# Edits to a minibinder against a bacterial flavodoxin family protein

A helical tyrosine, surrounded by binder side chains, was the most distinctive residue of this site on the target, a bacterial flavodoxin family protein. All structures and outcomes here were computed, with binding judged from modelled interfaces rather than measured.

Target sequence: MAQIQIVYGSNSGNTKMVCEYIAAFLSEHGHLVKIDRCEHYPEDKLSGHDLLILGCSTYEHGALEDHFRYSFWPRIQDIDLAGQKAAVVGLGDSKYDTDYNIESGRILAKYIEEHNGELVHENLMINKCPLSQLEHKVKIWVEDLNKKI

Starting 71-residue minibinder: MTEAEILQQQIKEVEAKQMKFYKKFYAQQEEMKAQGASKEELKAFRKEKIAERHKMDAVWDELEAQLEAAQ

Here is the predicted structure of the unmutated complex.
Amino acid sequence: MAQIQIVYGSNSGNTKMVCEYIAAFLSEHGHLVKIDRCEHYPEDKLSGHDLLILGCSTYEHGALEDHFRYSFWPRIQDIDLAGQKAAVVGLGDSKYDTDYNIESGRILAKYIEEHNGELVHENLMINKCPLSQLEHKVKIWVEDLNKKI
Amino acid sequence: MTEAEILQQQIKEVEAKQMKFYKKFYAQQEEMKAQGASKEELKAFRKEKIAERHKMDAVWDELEAQLEAAQ
Repeated sequence: MAQIQIVYGSNSGNTKMVCEYIAAFLSEHGHLVKIDRCEHYPEDKLSGHDLLILGCSTYEHGALEDHFRYSFWPRIQDIDLAGQKAAVVGLGDSKYDTDYNIESGRILAKYIEEHNGELVHENLMINKCPLSQLEHKVKIWVEDLNKKI
Repeated sequence: MTEAEILQQQIKEVEAKQMKFYKKFYAQQEEMKAQGASKEELKAFRKEKIAERHKMDAVWDELEAQLEAAQ
């Protein structure tokens, strides 16, 4: 049983939907899971969990979603994750995903590594409607993650 | 309006003020970077603005606690 914190940026509904599926799956498999929106999440609580999951969608030109971009990102630039184990959920901006491979997931994975976190799993990268992928790509990803925690 | 509906409206109003603050904070950091601010200057600016933001978040925290109790 792991203590898992999910922090996500979304009012689009898509990132929230994926993160809620992941939270439900992990809870049903015996983990203690908390899920919070990023805009009010205390920046000094990014470490101290058995697993941290960051989720965000990609907006125009590879930018992070507005809540994550404006209300969270500036607050976390000086945080030392101190070896915090983490995984990343990125939803793509369909406008740019095919051209530049610029995704919120890549930005978040880079953040984890640059701030002394430990990525324990491959990034979940979704650039299509997540509803059709929940019982496929998302389920497979979280099943594999569950084996590593 | 019910108590929960009044609290939900108040929360939305606080969140709008928070977003305006966050956008200004982000823009100020980007401007400082573009003008060549040092890592130390950016860190000091962030520390000051994060403290200011926490005061706004305390208002939000109180309203959310009241809403949770009302449901």

Binder helix 1 covered that tyrosine, Tyr70, while helix 2 reached target His40, Glu43, Arg75 and Asp78. Each mutant was made from and compared with the reference, the best design so far.

1. Arginine was put in place of binder Gln18, which hydrogen-bonded from helix 1 to target His40. The predicted effect was negative. No reliable pose emerged, leaving the cause unclear.

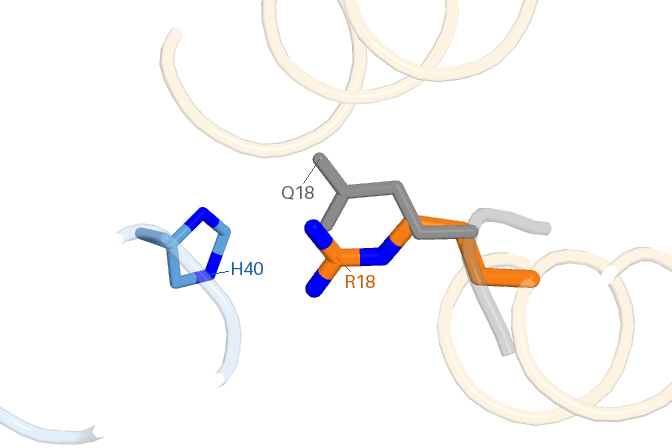
Arginine in place of Gln18 near target His40, with the old side chain gray, the new one orange and target residues blue. In every panel, a dashed line is a polar contact in that particular model; a bond that most other predictions lack is treated as absent in the text.

2. The mutant carried asparagine in place of Tyr26 (helix 1), which lay against target Arg69, Tyr70 and Pro74, and glutamine in place of Lys43 (helix 2), which touched target Asp78. It was inferior by the score. Its pose was uncertain; lost aromatic packing may have contributed.

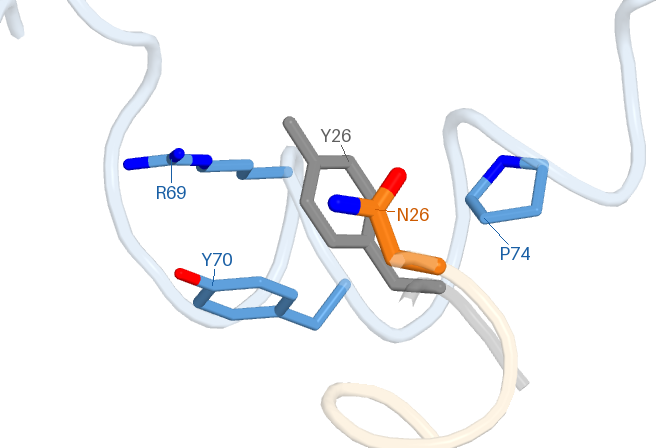
Asparagine in place of Tyr26, with target Arg69, Tyr70 and Pro74.

3. Helix 1 received leucine in place of Tyr22 and isoleucine in place of Lys23. Both originals touched target Tyr70, and Tyr22 also Ser71. The predicted effect was negative, and without a dependable pose neither edit could be singled out.

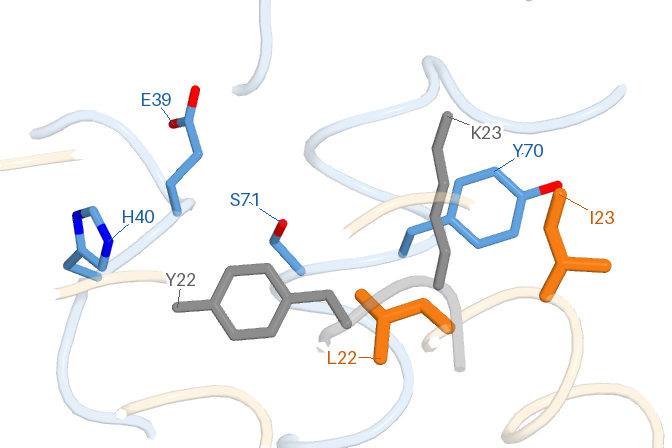
Leucine and isoleucine in place of Tyr22 and Lys23, with target Glu39, His40, Tyr70 and Ser71.

4. Histidine went in place of Arg53, which lay on helix 2 against target Arg75. The mutant was far superior by the score and became the reference. His53 kept that contact, and binder Asp57 gained a hydrogen bond to target His40. The mostly neutral histidine probably relieved repulsion between positive charges.

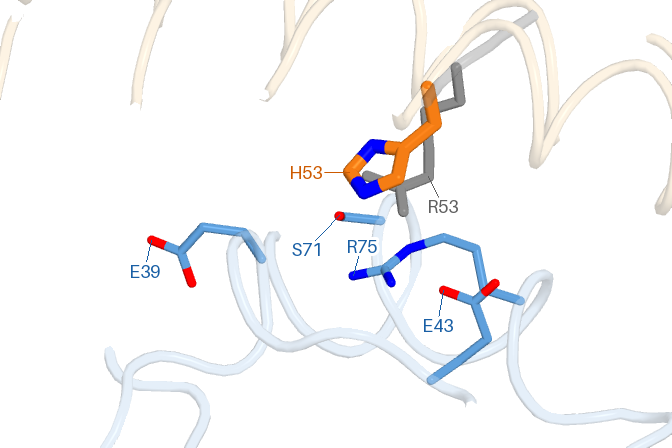
Histidine in place of Arg53, with target Glu39, Glu43, Ser71 and Arg75.

5. Proline stood in place of Lys23, a neighbour of target Tyr70, and serine in place of Arg46 (helix 2), which touched target Gln77 and formed a salt bridge with Asp78. The predicted effect was strongly negative. The binder could not be placed reliably; proline may have distorted helix 1, and serine lacked the bridging charge.

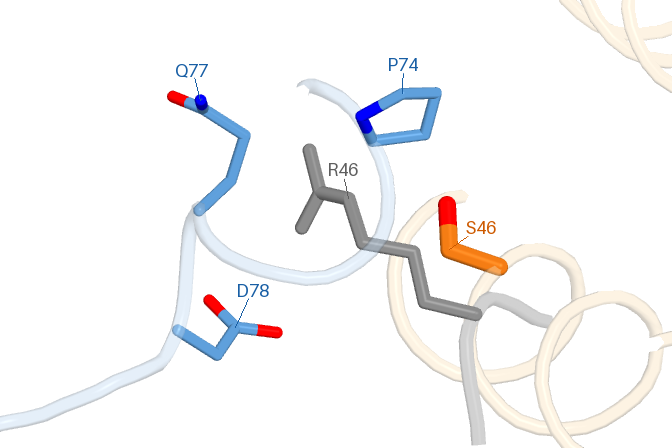
Serine in place of Arg46, with target Pro74, Gln77 and Asp78.

6. The sole edit was tyrosine in place of Arg46, the partner of target Gln77 and Asp78. This mutant was far inferior by the score. Tyrosine touched both residues but formed no salt bridge, the likely cost. Binder Tyr26 gained contact with target Pro74, and binder Glu15 lost its salt bridge to target Arg37.

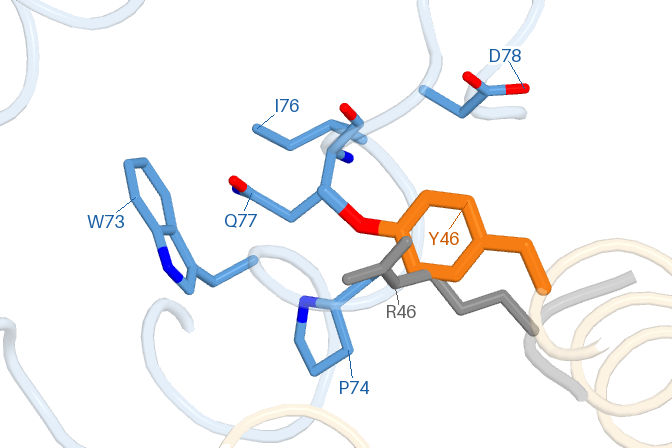
Tyrosine in place of Arg46, with target Trp73, Pro74, Gln77 and Asp78.

7. Glutamine was tried in place of the same Arg46, beside target Gln77 and Asp78. The predicted effect was strongly negative. Although the pose was unresolved, the result suggested that polarity could not substitute for positive charge.

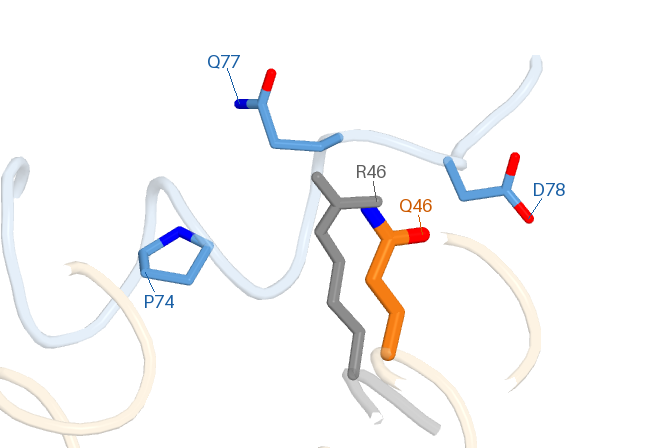
Glutamine in place of Arg46, with target Pro74, Gln77 and Asp78.

8. Helix 2 received tyrosine in place of Lys43, aspartate in place of Ile50 and histidine in place of Asp57, which had contacted target Asp78, Arg75 and His40, respectively. By the score, the mutant was far inferior. No trustworthy pose emerged; losing Ile50's packing or Asp57's hydrogen bond may have mattered.

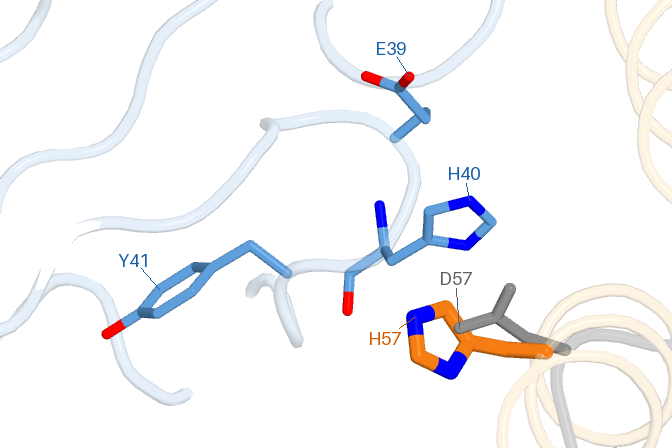
Histidine in place of Asp57, laid onto the reference pose, with target Glu39, His40 and Tyr41.

9. The edits were tryptophan in place of Tyr22 (against target Tyr70 and Ser71), isoleucine in place of Lys43 (against target Asp78) and alanine in place of His54 (hydrogen-bonded from helix 2 to target Glu43). Their predicted effect was strongly negative. Trp22 touched target Tyr70, Pro74 and Arg75, Ile43 kept its contact, and Ala54 had no steady partner. Binder Tyr26 rearranged its contacts and His53 lost target Arg75, perhaps through crowding by the larger ring.

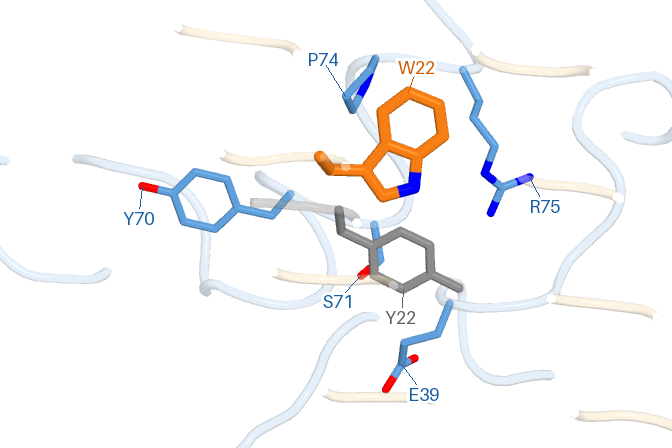
Tryptophan in place of Tyr22, with target Tyr70, Ser71, Pro74 and Arg75.

10. The mutant combined histidine in place of Tyr26 (against target Arg69 and Tyr70), arginine in place of His54 (hydrogen-bonded to target Glu43) and tyrosine in place of Trp60 (hydrogen-bonded from helix 2 to target His40). It was inferior by the score. His26 kept only Tyr70, and Arg54 approached target Arg75. That repulsion may have outweighed new hydrogen bonds from binder Tyr60 and Glu15 to target Arg37 and His40, respectively.

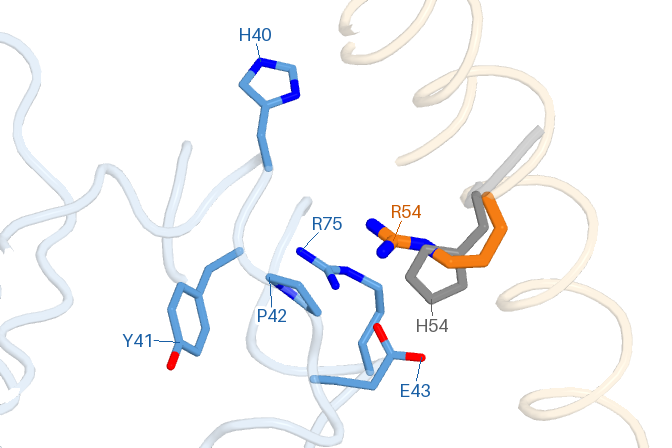
Arginine in place of His54, with target His40, Glu43 and Arg75.

11. Tyrosine alone went in place of Lys43, which touched target Asp78. The predicted effect was about neutral, and the reference stood. Tyrosine kept the contact, suggesting that charge was dispensable here. Binder Tyr26 and Glu15 changed contacts as in mutant 6, so those shifts probably did not explain that earlier decline.

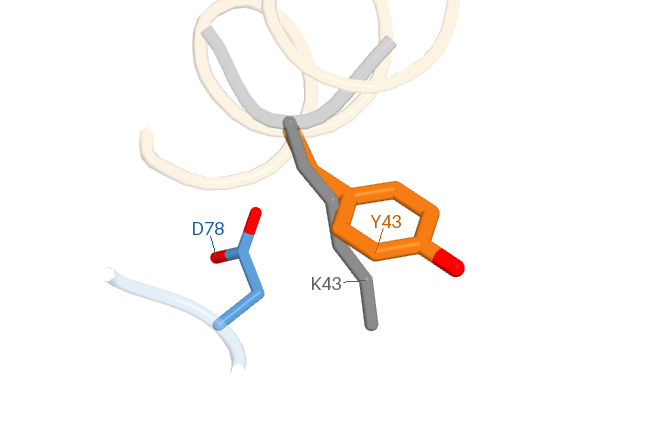
Tyrosine in place of Lys43, with target Asp78.

12. Threonine was put in place of Gln18, which now only grazed target His40. The mutant was far inferior by the score. Thr18 had no steady partner, the Glu15 salt bridge disappeared, and His40 hydrogen-bonded to binder Asp61 instead of Trp60. Threonine's short reach and poor fit to helices may have unsettled this region.

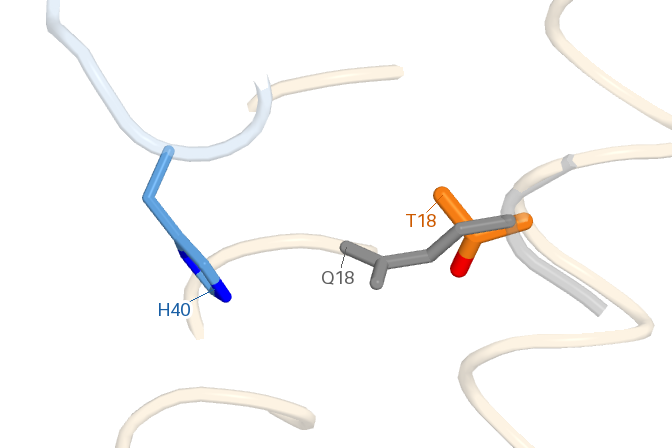
Threonine in place of Gln18, with target His40.

13. Serine went in place of Glu15 (helix 1, paired with target Arg37), tryptophan in place of Tyr26 (against target Arg69 and Tyr70) and lysine in place of His53 (against target Arg75). Together their predicted effect was strongly negative. The pose was uncertain, but lysine plausibly restored the repulsion with Arg75.

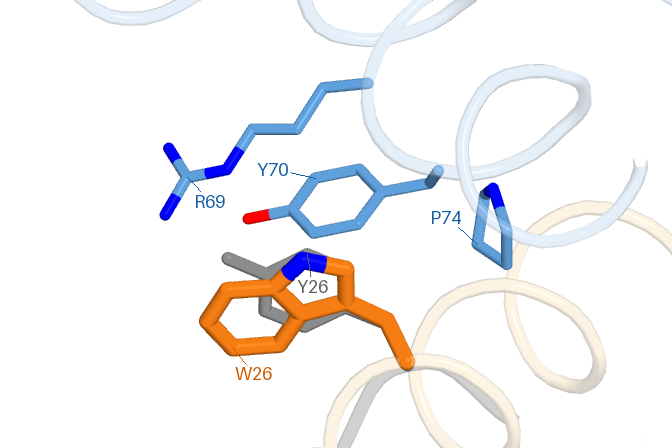
Tryptophan in place of Tyr26, with target Arg69, Tyr70 and Pro74.

14. The mutant had arginine in place of Gln18, which brushed target His40, and glutamine in place of Asp57, which hydrogen-bonded to it. It was superior by the score and became the reference. Arg18 hydrogen-bonded to the backbone of target Glu39, and Gln57 kept the His40 bond, while Trp60 lost its own. Given mutant 1, any benefit from Arg18 probably depended on His53, Gln57 or both.

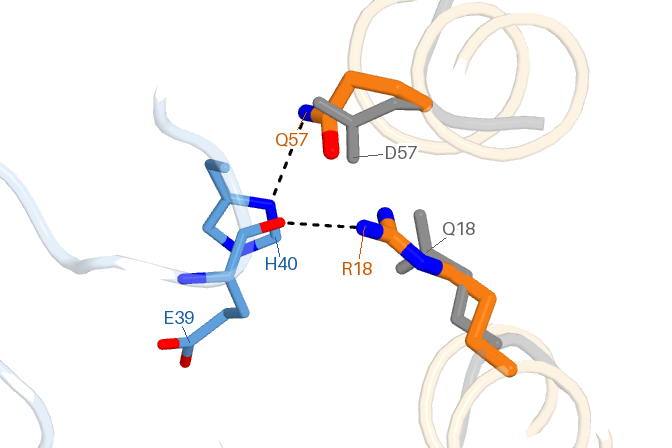
Glutamine and arginine in place of Asp57 and Gln18, with target Glu39 and His40.

15. Helix 1 received histidine in place of Phe21, aspartate in place of Tyr22 and lysine in place of Ala34. Only Tyr22 had steady target contacts, with Tyr70 and Ser71. The predicted effect was positive, and all three edits entered the reference. Asp22 hydrogen-bonded to target Ser71, while His21 and Lys34 made no steady contact. Binder Arg18 engaged target Glu39 and His40, and Tyr26 reached target Pro74. These contacts may have helped, though no edit was isolated.

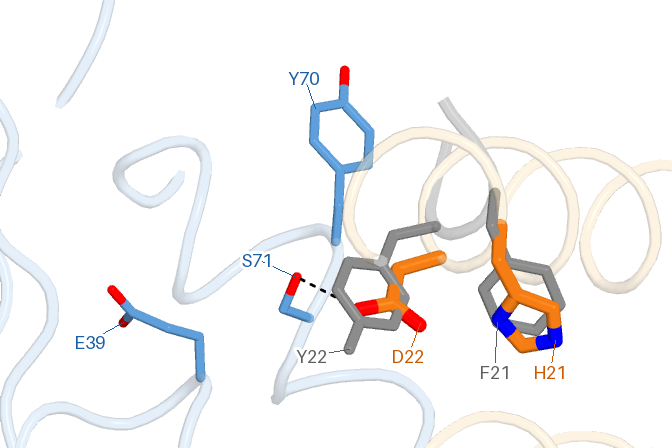
Aspartate and histidine in place of Tyr22 and Phe21, with target Glu39, Tyr70 and Ser71.

16. Serine stood in place of Arg18, which contacted target Glu39 and His40, and leucine in place of Ile50, which lay against target Arg75. By the score, the mutant was far inferior. Ser18 lost its partners, Leu50 touched target Glu43 and Arg75, and hydrogen bonds around Glu39 and His40 rearranged. Arginine's reach was probably missed, even though the Glu15 salt bridge returned.

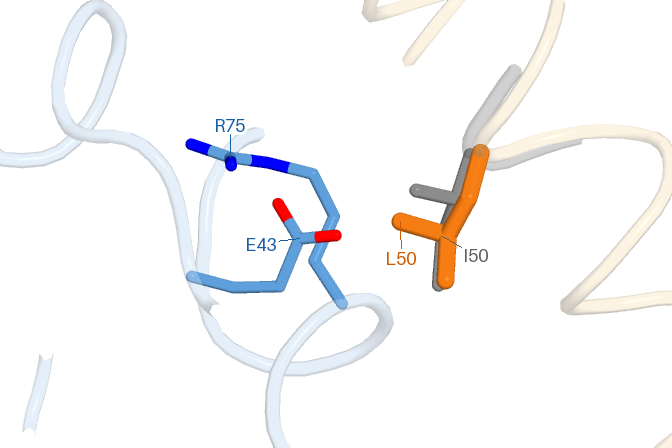
Leucine in place of Ile50, with target Glu43 and Arg75.

17. Threonine was put in place of Asp22, which hydrogen-bonded to target Ser71. The predicted effect was strongly negative. No reliable pose was obtained; threonine perhaps reproduced neither aspartate's hydrogen bond nor the original tyrosine's packing.

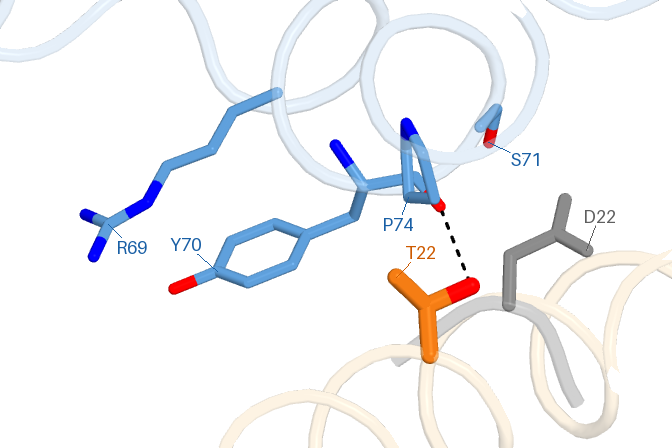
Threonine in place of Asp22, with target Arg69, Tyr70, Ser71 and Pro74.

The best design was mutant 15, far superior to the start by the score, with a confidently predicted interface. It carried Arg18, His21, Asp22, Lys34, His53 and Gln57.

Final sequence: MTEAEILQQQIKEVEAKRMKHDKKFYAQQEEMKKQGASKEELKAFRKEKIAEHHKMQAVWDELEAQLEAAQ

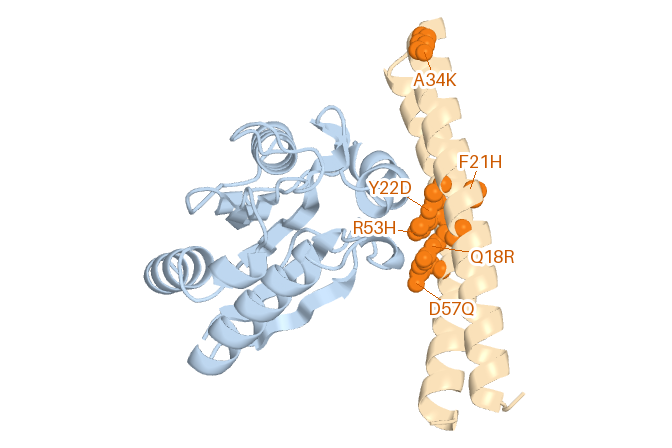
The final complex, with the target pale blue, the binder pale orange and side chains differing from the start as orange spheres.

Against this target, the predictions most clearly favored matching local charge: arginine at binder position 46 to pair with target Asp78, and a mostly neutral histidine at 53 beside target Arg75. In the final context they also favored long hydrogen-bonding side chains, Arg18 and Gln57, around target His40, and Asp22 facing target Ser71. Binder Met19, Phe25 and Tyr26 supplied hydrophobic cover over target Tyr70 and Pro74, while Ile50, His54 and Trp60 met target Arg75, Glu43 and His40, respectively, although none was tested alone. Binder position 43 tolerated tyrosine. The predictions favored avoiding positive charge near target Arg75, uncharged residues at binder position 46, short side chains at 18 and threonine at 22.